The target is a peptidase A2 domain-containing protein from Popillia japonica, possibly a single domain of it.

Target sequence: MFGGMPRGRSPPVGAALNTIEATETPAIKLLVHECINLALIDTGASRTLVRSKWITGPTTSIPAMQLRLAAGNQTIRTDQQGTLDARTTTGVHFQCPAIPVEDLQADIILGVSWLIEQQDVIDLTRGCIHIGREQRQTIHFCR

Starting nanobody, numbered sequentially along the chain: QVQLQESGGGLVQAGGSLRLSCAASGNSFALDAAGWYRQAPGKEREFVAAILENDETHYADSVKGRFTISRDNAKNTVYLQMNSLKPEDTAVYYCASLDYDYWGQGTQVTVSS

Here is the predicted structure of the unmutated complex.
């Protein structure tokens, strides 16, 4: 098997700086249960989704729904909701409703409901997100 | 280009102590949120400790009370003080910059019984 990786990616000629490469989903790191997880910020997802292993508290039944994710073009069907309990690398602690998913493409997908609840501001030009009402923090995207 | 360099590993008897260091070069904020991970042969890399930008510290259950993470911003260095070492702490220890996903090359810690 050919083990070398082709040199596949360079910025397009004439592209605006990092904003033109925004085909990559913005992501931040979150601490969940003493582990660092990659969290994608997906404005095309209405709800927050989490790999099931990161939900350790109780889940409750919710009306059945089908969720479409822009990240990975994935469709999820669910009738259960749990709680994501996380910290940012700046130390901001939050809890939010989250849909446990066994086969999710990322550990965490932060959706629109989380963005609204946290009163977040996504700054694509600077590659960061501003979160937290009382101790507002700026977290740079790691991708 | 940011580089992280671990040092301070080695061979130590069970019950002993080691202090690991991780120095960053290339920028002054790489270790603003930093962590230590370890990987034993044939096992997945596991979280050991983290220090967040607000100086909060977090530890894996297996090391709580024995390991202490700290940071010296003036030296752009993060430390892991490891006390009461056990043979099961034997692993390659990696330093990581959490916000920028930079990793060091690792330092070997071997704890003999």
């Amino acid at each position: 098997m050919f083990g070398g990786m082709p040199r596949g990616r360079s910025p397009p000629v004439g592209a605006a700086l990092n904003t033109i490469e925004a085909t990559e989903t913005p992501a931040i790191k979150l601490l969940v249960h003493e582990c660092i997880n990659l969290a994608l910020i997906d404005t095309g997802a209405s709800r927050t989704l989490v790999r099931s292993k990161w939900i350790t508290g109780p889940t409750t039944s919710i009306p059945a729904m089908q969720l479409r994710l822009a990240a990975g073009n994935q469709t999820i069907r669910t009738d259960q909701q749990g709680t994501l309990d996380a910290r940012t690398t700046t130390g901001v602690h939050f809890q939010c409703p989250a849909i446990p998913v066994e086969d999710l493409q990322a550990d965490i997908i932060l959706g629109v409901s989380w963005l609204i609840e946290q009163q977040d501001v996504i700054d694509l030009t600077r590659g960061c997100i501003h979160i937290g009402r009382e101790q507002r923090q700026t977290i740079h995207f790691c991708r | 280009q940011v580089q992280l360099q671990e040092s301070g590993g080695g061979l130590v008897q069970a019950g002993g102590s080691l202090r690991l260091s991780c120095a960053a070069s290339g920028n002054s904020f790489a270790l603003d949120a930093a962590g230590w991970y370890r990987q034993a042969p044939g096992k997945e890399r596991e979280f050991v400790a983290a220090i967040l930008e607000n100086d909060e510290t977090h530890y894996a259950d297996s090391v709580k009370g024995r390991f202490t993470i700290s940071r010296d911003n003036a030296k752009n260095t993060v430390y892991l003080q490891m006390n009461s070492l056990k043979p099961e702490d034997t692993a390659v220890y990696y330093c990581a910059s959490l916000d920028y996903d930079y990793w060091g090359q690792g330092t070997q810690v071997t704890v003999s019984s």

All structures and outcomes here are computer predictions, and none comes from a laboratory measurement.

The first candidate, E56S in CDR2, leaves predicted binding essentially unchanged. Binder Glu56 forms a salt bridge with target Arg87, whereas the short serine finds no stable partner and the pose shifts. The bridge appears dispensable, and the starting design remains the parent sequence.

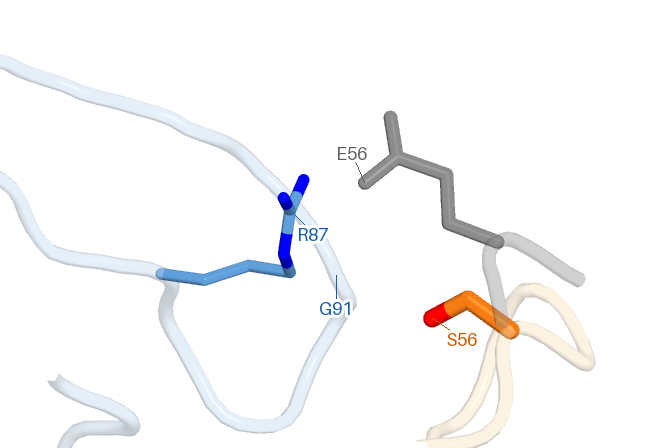
E56S near target Arg87 and Gly91, with the old side chain in gray, the new one in orange and target residues in blue. In every panel, a dashed line is a polar contact in that particular model; the description keeps to bonds found in a majority of the models.

E53G/E56Q in CDR2 is predicted to strengthen binding and becomes the parent sequence. Gly53 keeps the backbone hydrogen bond to target Thr89 but gives up the glutamate's contact with Thr90, while Gln56 replaces the salt bridge to Arg87 with a hydrogen bond. The pose shifts, bringing binder Leu52 against target Leu31 and Gly91. A less bulky, less charged loop may seat better, although the two effects cannot be separated.

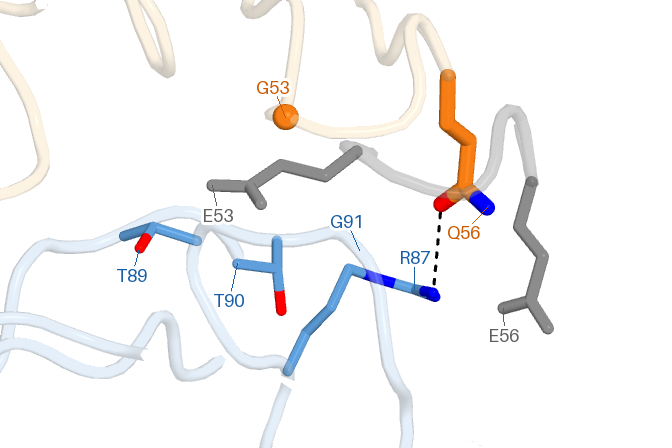
E53G/E56Q with target Arg87, Thr89, Thr90 and Gly91.

D32N in CDR1 is computed to be neutral and is not kept. Asp32 has no persistent contact, and the asparagine only grazes target His140. The pose shifts, with binder Tyr37 and Phe47 leaving target Glu34 and Tyr37 meeting Met5 and Pro6, for no apparent net gain.

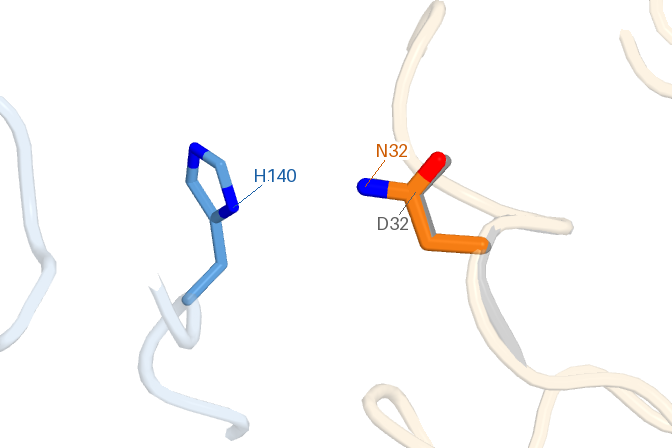
D32N near target His140, with the old binder overlaid on the new pose.

With L98I/Y102G in CDR3, the nanobody is more likely to bind, by the model, and both substitutions are carried forward. Leu98 lies against target Leu31 and Ile36; Ile98 keeps Ile36, reaches Phe2 and forms a backbone hydrogen bond to Lys29. Neither residue at binder position 102 has a lasting contact. In the shifted pose, binder Phe47 moves from target Glu34 to Met1 and Phe2, and binder Phe29 meets His140. Nonpolar packing around the target's N-terminus is a plausible source of the gain.

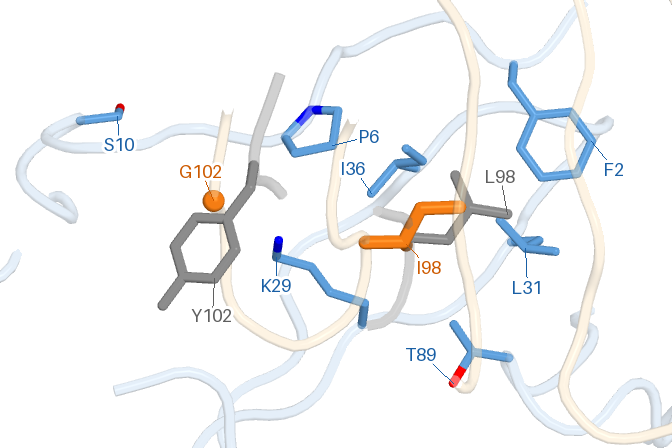
L98I/Y102G with target Phe2, Lys29, Leu31, Ile36 and nearby residues.

F29W/A33Y in CDR1 is computed to be strongly unfavorable and is dropped. In the parent sequence, Phe29 rests against target His140 and Ala33 against Thr89. The candidate yields no reliable complex, so crowding by one or both larger rings is only a conjecture.

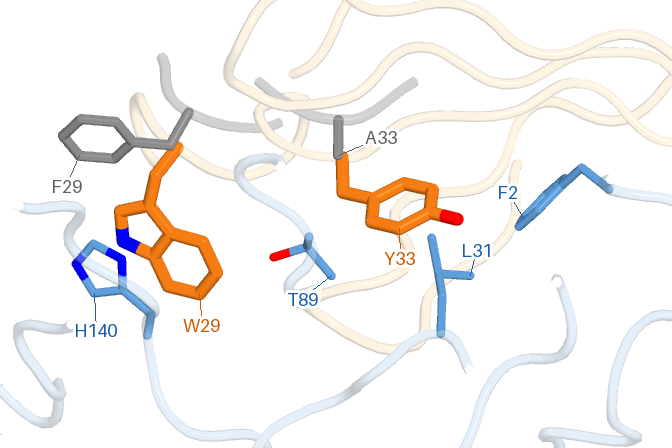
F29W/A33Y with target Phe2, Leu31, Thr89 and His140.

L52V/N54K in CDR2 is predicted to weaken binding severely and is discarded. Binder Leu52 contacts target Phe2, Leu31, Thr89 and Gly91, and Asn54 pairs its backbone with that of Thr90. Valine has less reach and lysine adds length and charge, but without a dependable pose neither can be singled out.

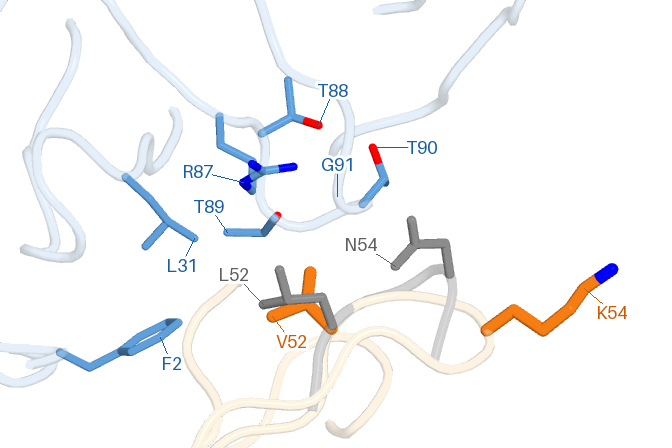
L52V/N54K overlaid on the earlier design's pose, near target Phe2, Leu31 and Arg87 to Gly91.

H58Y/I98L makes no appreciable difference to predicted binding, and the parent sequence stands. In CDR2, Tyr58 keeps the histidine's contact with target Phe2 and adds Glu34. Leu98 only brushes the Phe2, Lys29 and Ile36 that isoleucine engages, so a gain and a loss may cancel.

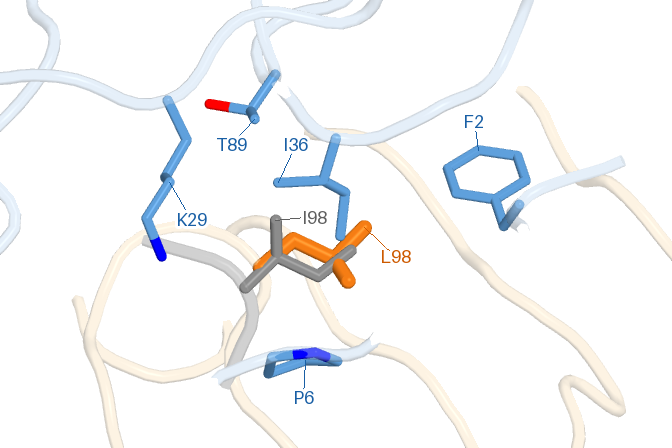
I98L with target Phe2, Pro6, Lys29, Ile36 and Thr89.

Q56E/I98L is also computed to be neutral and is not adopted. Glu56 turns the glutamine's packing contact with target Arg87 back into a salt bridge, while Leu98 retains Phe2 but not Ile36 or Lys29. Leucine thus seems tolerated at binder position 98, and the bridge again brings no evident benefit.

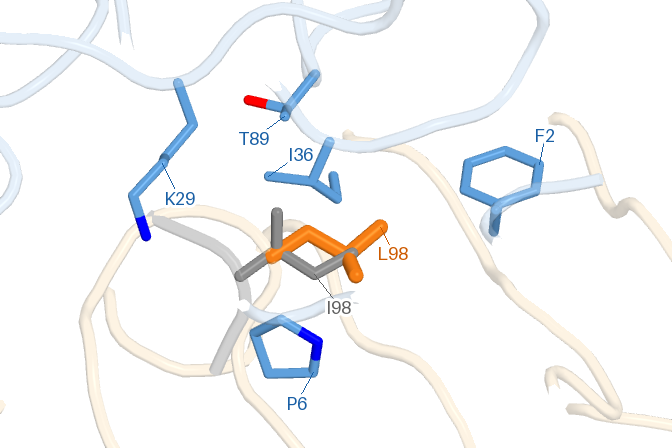
I98L, from the Q56E/I98L candidate, near target Phe2, Lys29 and Ile36.

F29D makes binding less likely, by the model, and is rejected. The binder's phenyl ring lies against target His140, whereas aspartate makes only a faint contact with Arg143. As the pose shifts, binder Phe47 and Ala50 also lose target Phe2, suggesting that the ring helps hold the overall orientation.

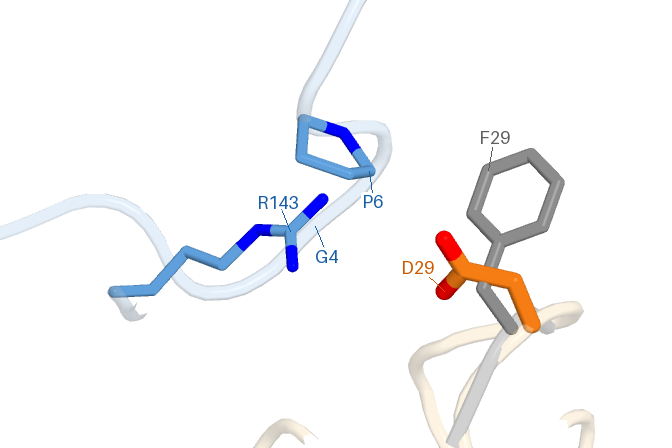
F29D near target Gly4, Pro6 and Arg143, with the old binder overlaid on the new pose.

G53A/Y59W in CDR2 is computed to be unfavorable and is set aside. Ala53 keeps the backbone bond to target Thr89 and adds contact with Thr90, but neighboring binder Asn54 loses its backbone bond to Thr90. Neither Tyr59 nor Trp59 engages the target consistently. The added methyl may disturb the backbone pairing, though an indirect effect of tryptophan is possible.

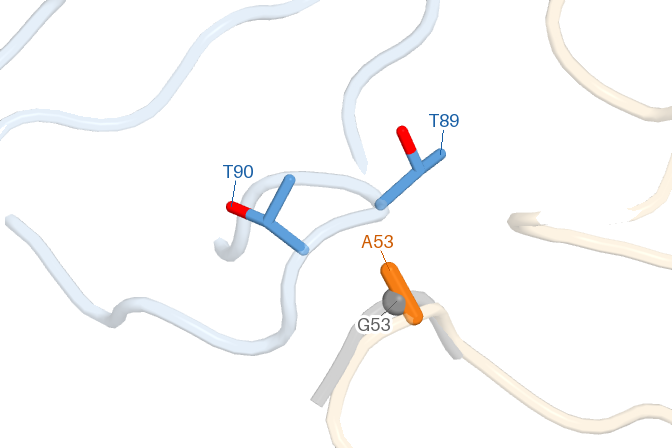
G53A beside target Thr89 and Thr90.

N54S is predicted to weaken binding, so Asn54 stays. Serine preserves the backbone pairing with target Thr90 and adds a hydrogen bond to its backbone, but loses the asparagine's packing against that residue. The close fit may matter more than the extra bond.

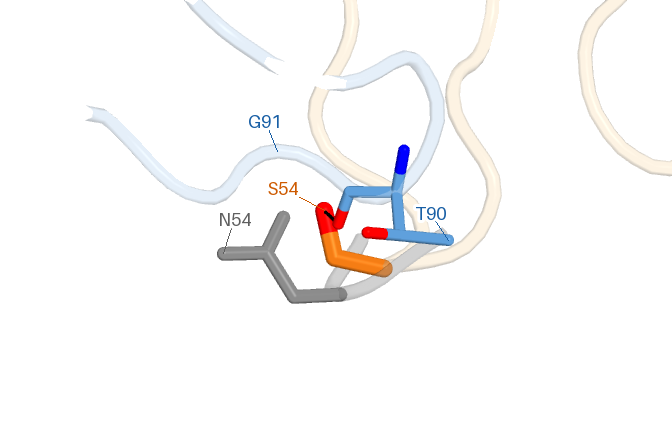
N54S beside target Thr90 and Gly91.

For L52F the computed effect is unfavorable, and Leu52 is retained. Phenylalanine keeps target Leu31, Thr89 and Gly91 but exchanges Phe2 for Arg87. The pose shifts, separating binder Phe47 from the target's N-terminus and binder Phe29 from His140. The ring probably fits this site less well than leucine.

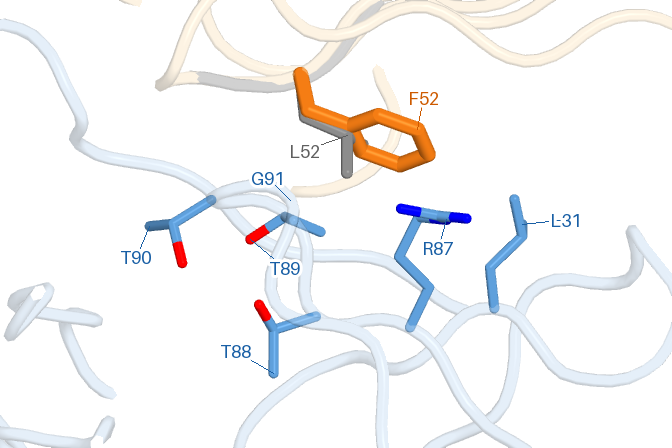
L52F near target Leu31 and Arg87 to Gly91, with the old binder overlaid on the new pose.

D32N/H58Y is predicted to strengthen binding and becomes the parent sequence. Asn32 lightly touches target Thr89, where aspartate had no regular contact, and Tyr58 spans Phe2 and Glu34, where histidine reached only Phe2. The larger ring is a plausible contributor, but each substitution has appeared in a neutral candidate, so neither takes the credit alone.

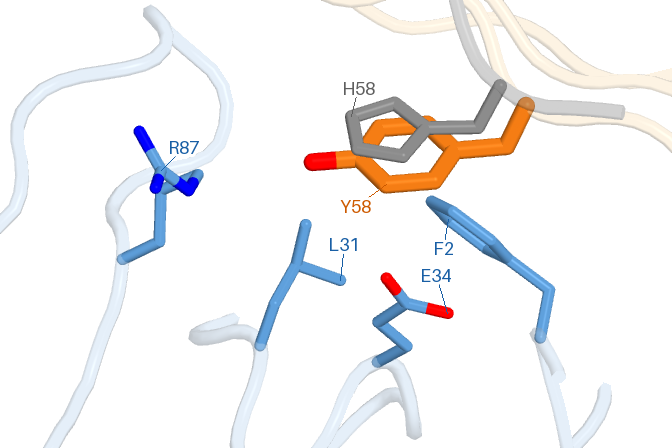
H58Y with target Phe2, Leu31, Glu34 and Arg87.

S28I in CDR1 is computed to be favorable and is carried forward. Neither serine nor isoleucine contacts the target steadily, so local contacts do not explain the result. Elsewhere, binder Tyr37 gains a hydrogen bond to the backbone of target Gly4 and binder Trp103 reaches Ser10, while the Leu52 contact with target Thr89 and the Ile98 backbone bond to target Lys29 disappear.

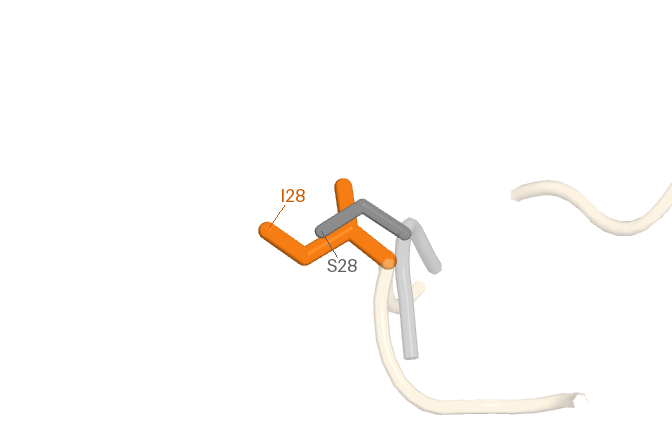
S28I, with no target residue close enough to be drawn.

Y58H/G102Y leaves the nanobody far less likely to bind, by the model, and is not kept. His58 holds target Phe2 but loses Glu34, and Tyr102 lacks the glycine's slight contact with Pro6. Binder Tyr37 and Ala96 also let go of target Gly4 and Pro6, respectively. Restoring these two starting residues may unsettle the target's N-terminal segment, though their shares are unresolved.

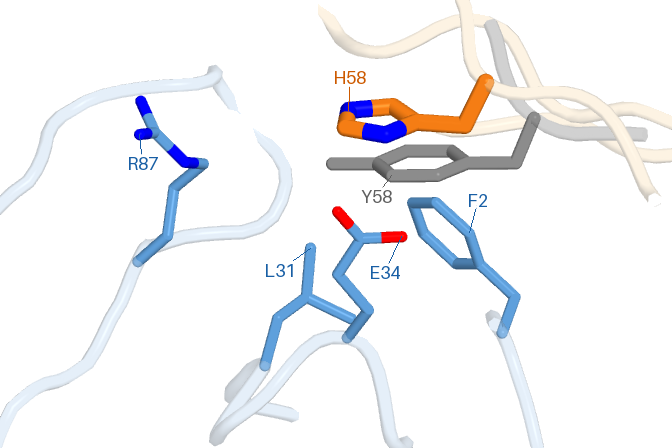
Y58H with target Phe2, Leu31, Glu34 and Arg87.

N32Y/D101Y is predicted to weaken binding sharply and is discarded. Binder Asn32 only skims target Thr89, Thr90 and Thr138, but Asp101 in CDR3 forms a salt bridge with Lys29, lies against Pro6 and Arg7, and hydrogen bonds to the backbone of Arg7 and Gly8. No credible pose emerges for the candidate. Losing the carboxylate is a likely cause, although bulk at position 32 could contribute.

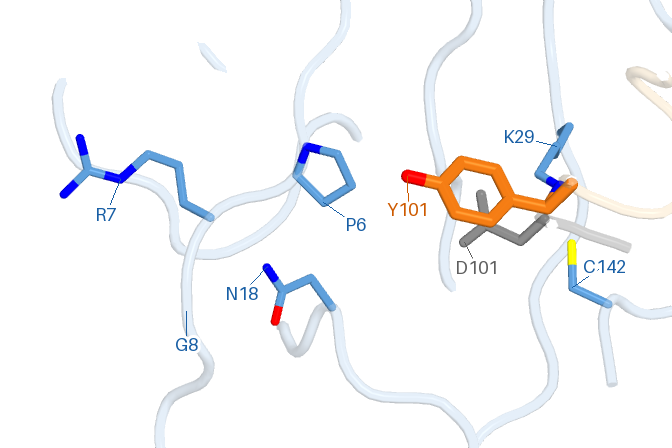
D101Y near target Pro6, Arg7, Gly8 and Lys29.

The computed effect of F29Q/A50T is strongly unfavorable, and the parent sequence is unchanged. Gln29 still contacts target His140, though without an aromatic ring, while Thr50 in CDR2 barely reaches the Phe2 that alanine fits against. Binder Ile98 also loses Phe2, and Asp101 its backbone bond to target Gly8. Either polar replacement could be loosening the interface.

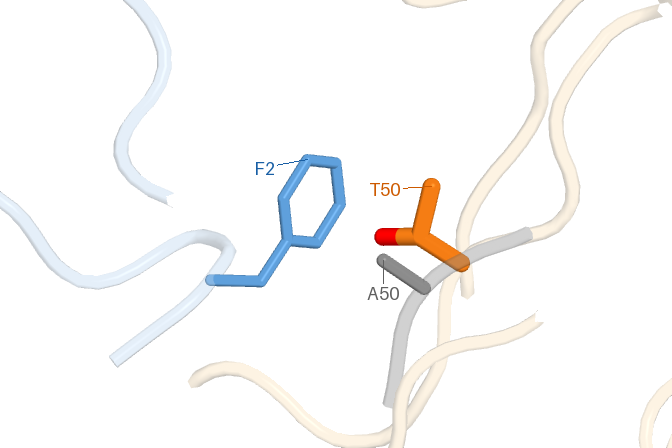
A50T beside target Phe2.

D101G is predicted to weaken binding greatly and is rejected. Glycine keeps only a marginal contact with target Lys29, losing the salt bridge and the hold on Pro6, Arg7 and Gly8. The pose shifts, and binder Tyr37 and Trp103 lose hydrogen bonds to the backbone of target Gly4 and Pro6. This single substitution supports Asp101 as an anchor for the target's N-terminal loop.

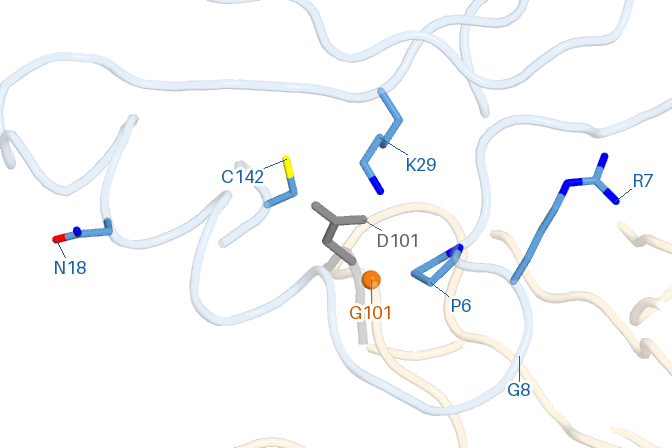
D101G near target Pro6, Arg7, Gly8 and Lys29.

The best design overall carries S28I/D32N/E53G/E56Q/H58Y/L98I/Y102G. It has a confidently modelled interface and is predicted to be far more likely to bind than the starting nanobody.

Final sequence: QVQLQESGGGLVQAGGSLRLSCAASGNIFALNAAGWYRQAPGKEREFVAAILGNDQTYYADSVKGRFTISRDNAKNTVYLQMNSLKPEDTAVYYCASIDYDGWGQGTQVTVSS

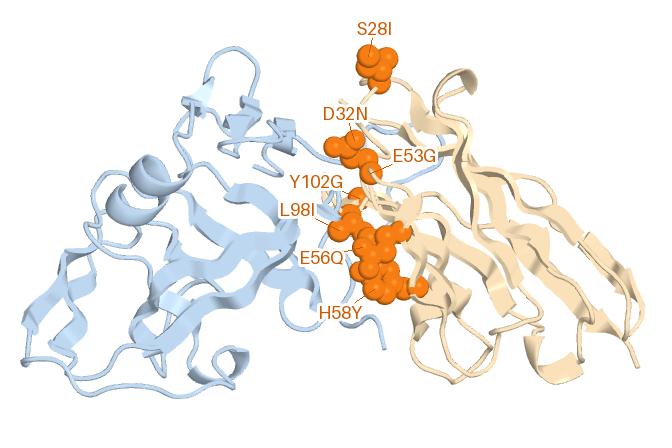
The final complex, with the target in pale blue, the binder in pale orange and side chains that differ from the start as orange spheres.

Against this target, the predictions favor a binder that holds the N-terminal loop and pairs with the backbone at Thr89 and Thr90. The clearest preference is for aspartate at binder position 101, which links target Lys29 to the Pro6 to Gly8 stretch. Binder Phe47, Ala50, Tyr58 and Ile98 surround target Phe2 with largely nonpolar surface. Framework Tyr37 and Trp103 add packing and hydrogen bonds along the loop, although neither is tested by substitution.

In CDR2, the predictions favor leucine at position 52 against target Leu31, followed by glycine and asparagine for backbone pairing with Thr89 and Thr90. Phenylalanine is preferred at binder position 29, facing target His140, while the untested Asp99 and Tyr100 hydrogen bond to target Thr89 and His140. Binder Ile28 is favorable without a direct contact, and a salt bridge to target Arg87 appears optional.

The substitutions to avoid, on these predictions, are removal of the Asp101 side chain, aspartate at binder position 29, an aromatic ring at 52 and serine at 54. Evidence from paired substitutions is less specific, but cautions against added bulk at binder positions 29, 32, 33, 50 and 53, and against restoring His58 and Tyr102 together.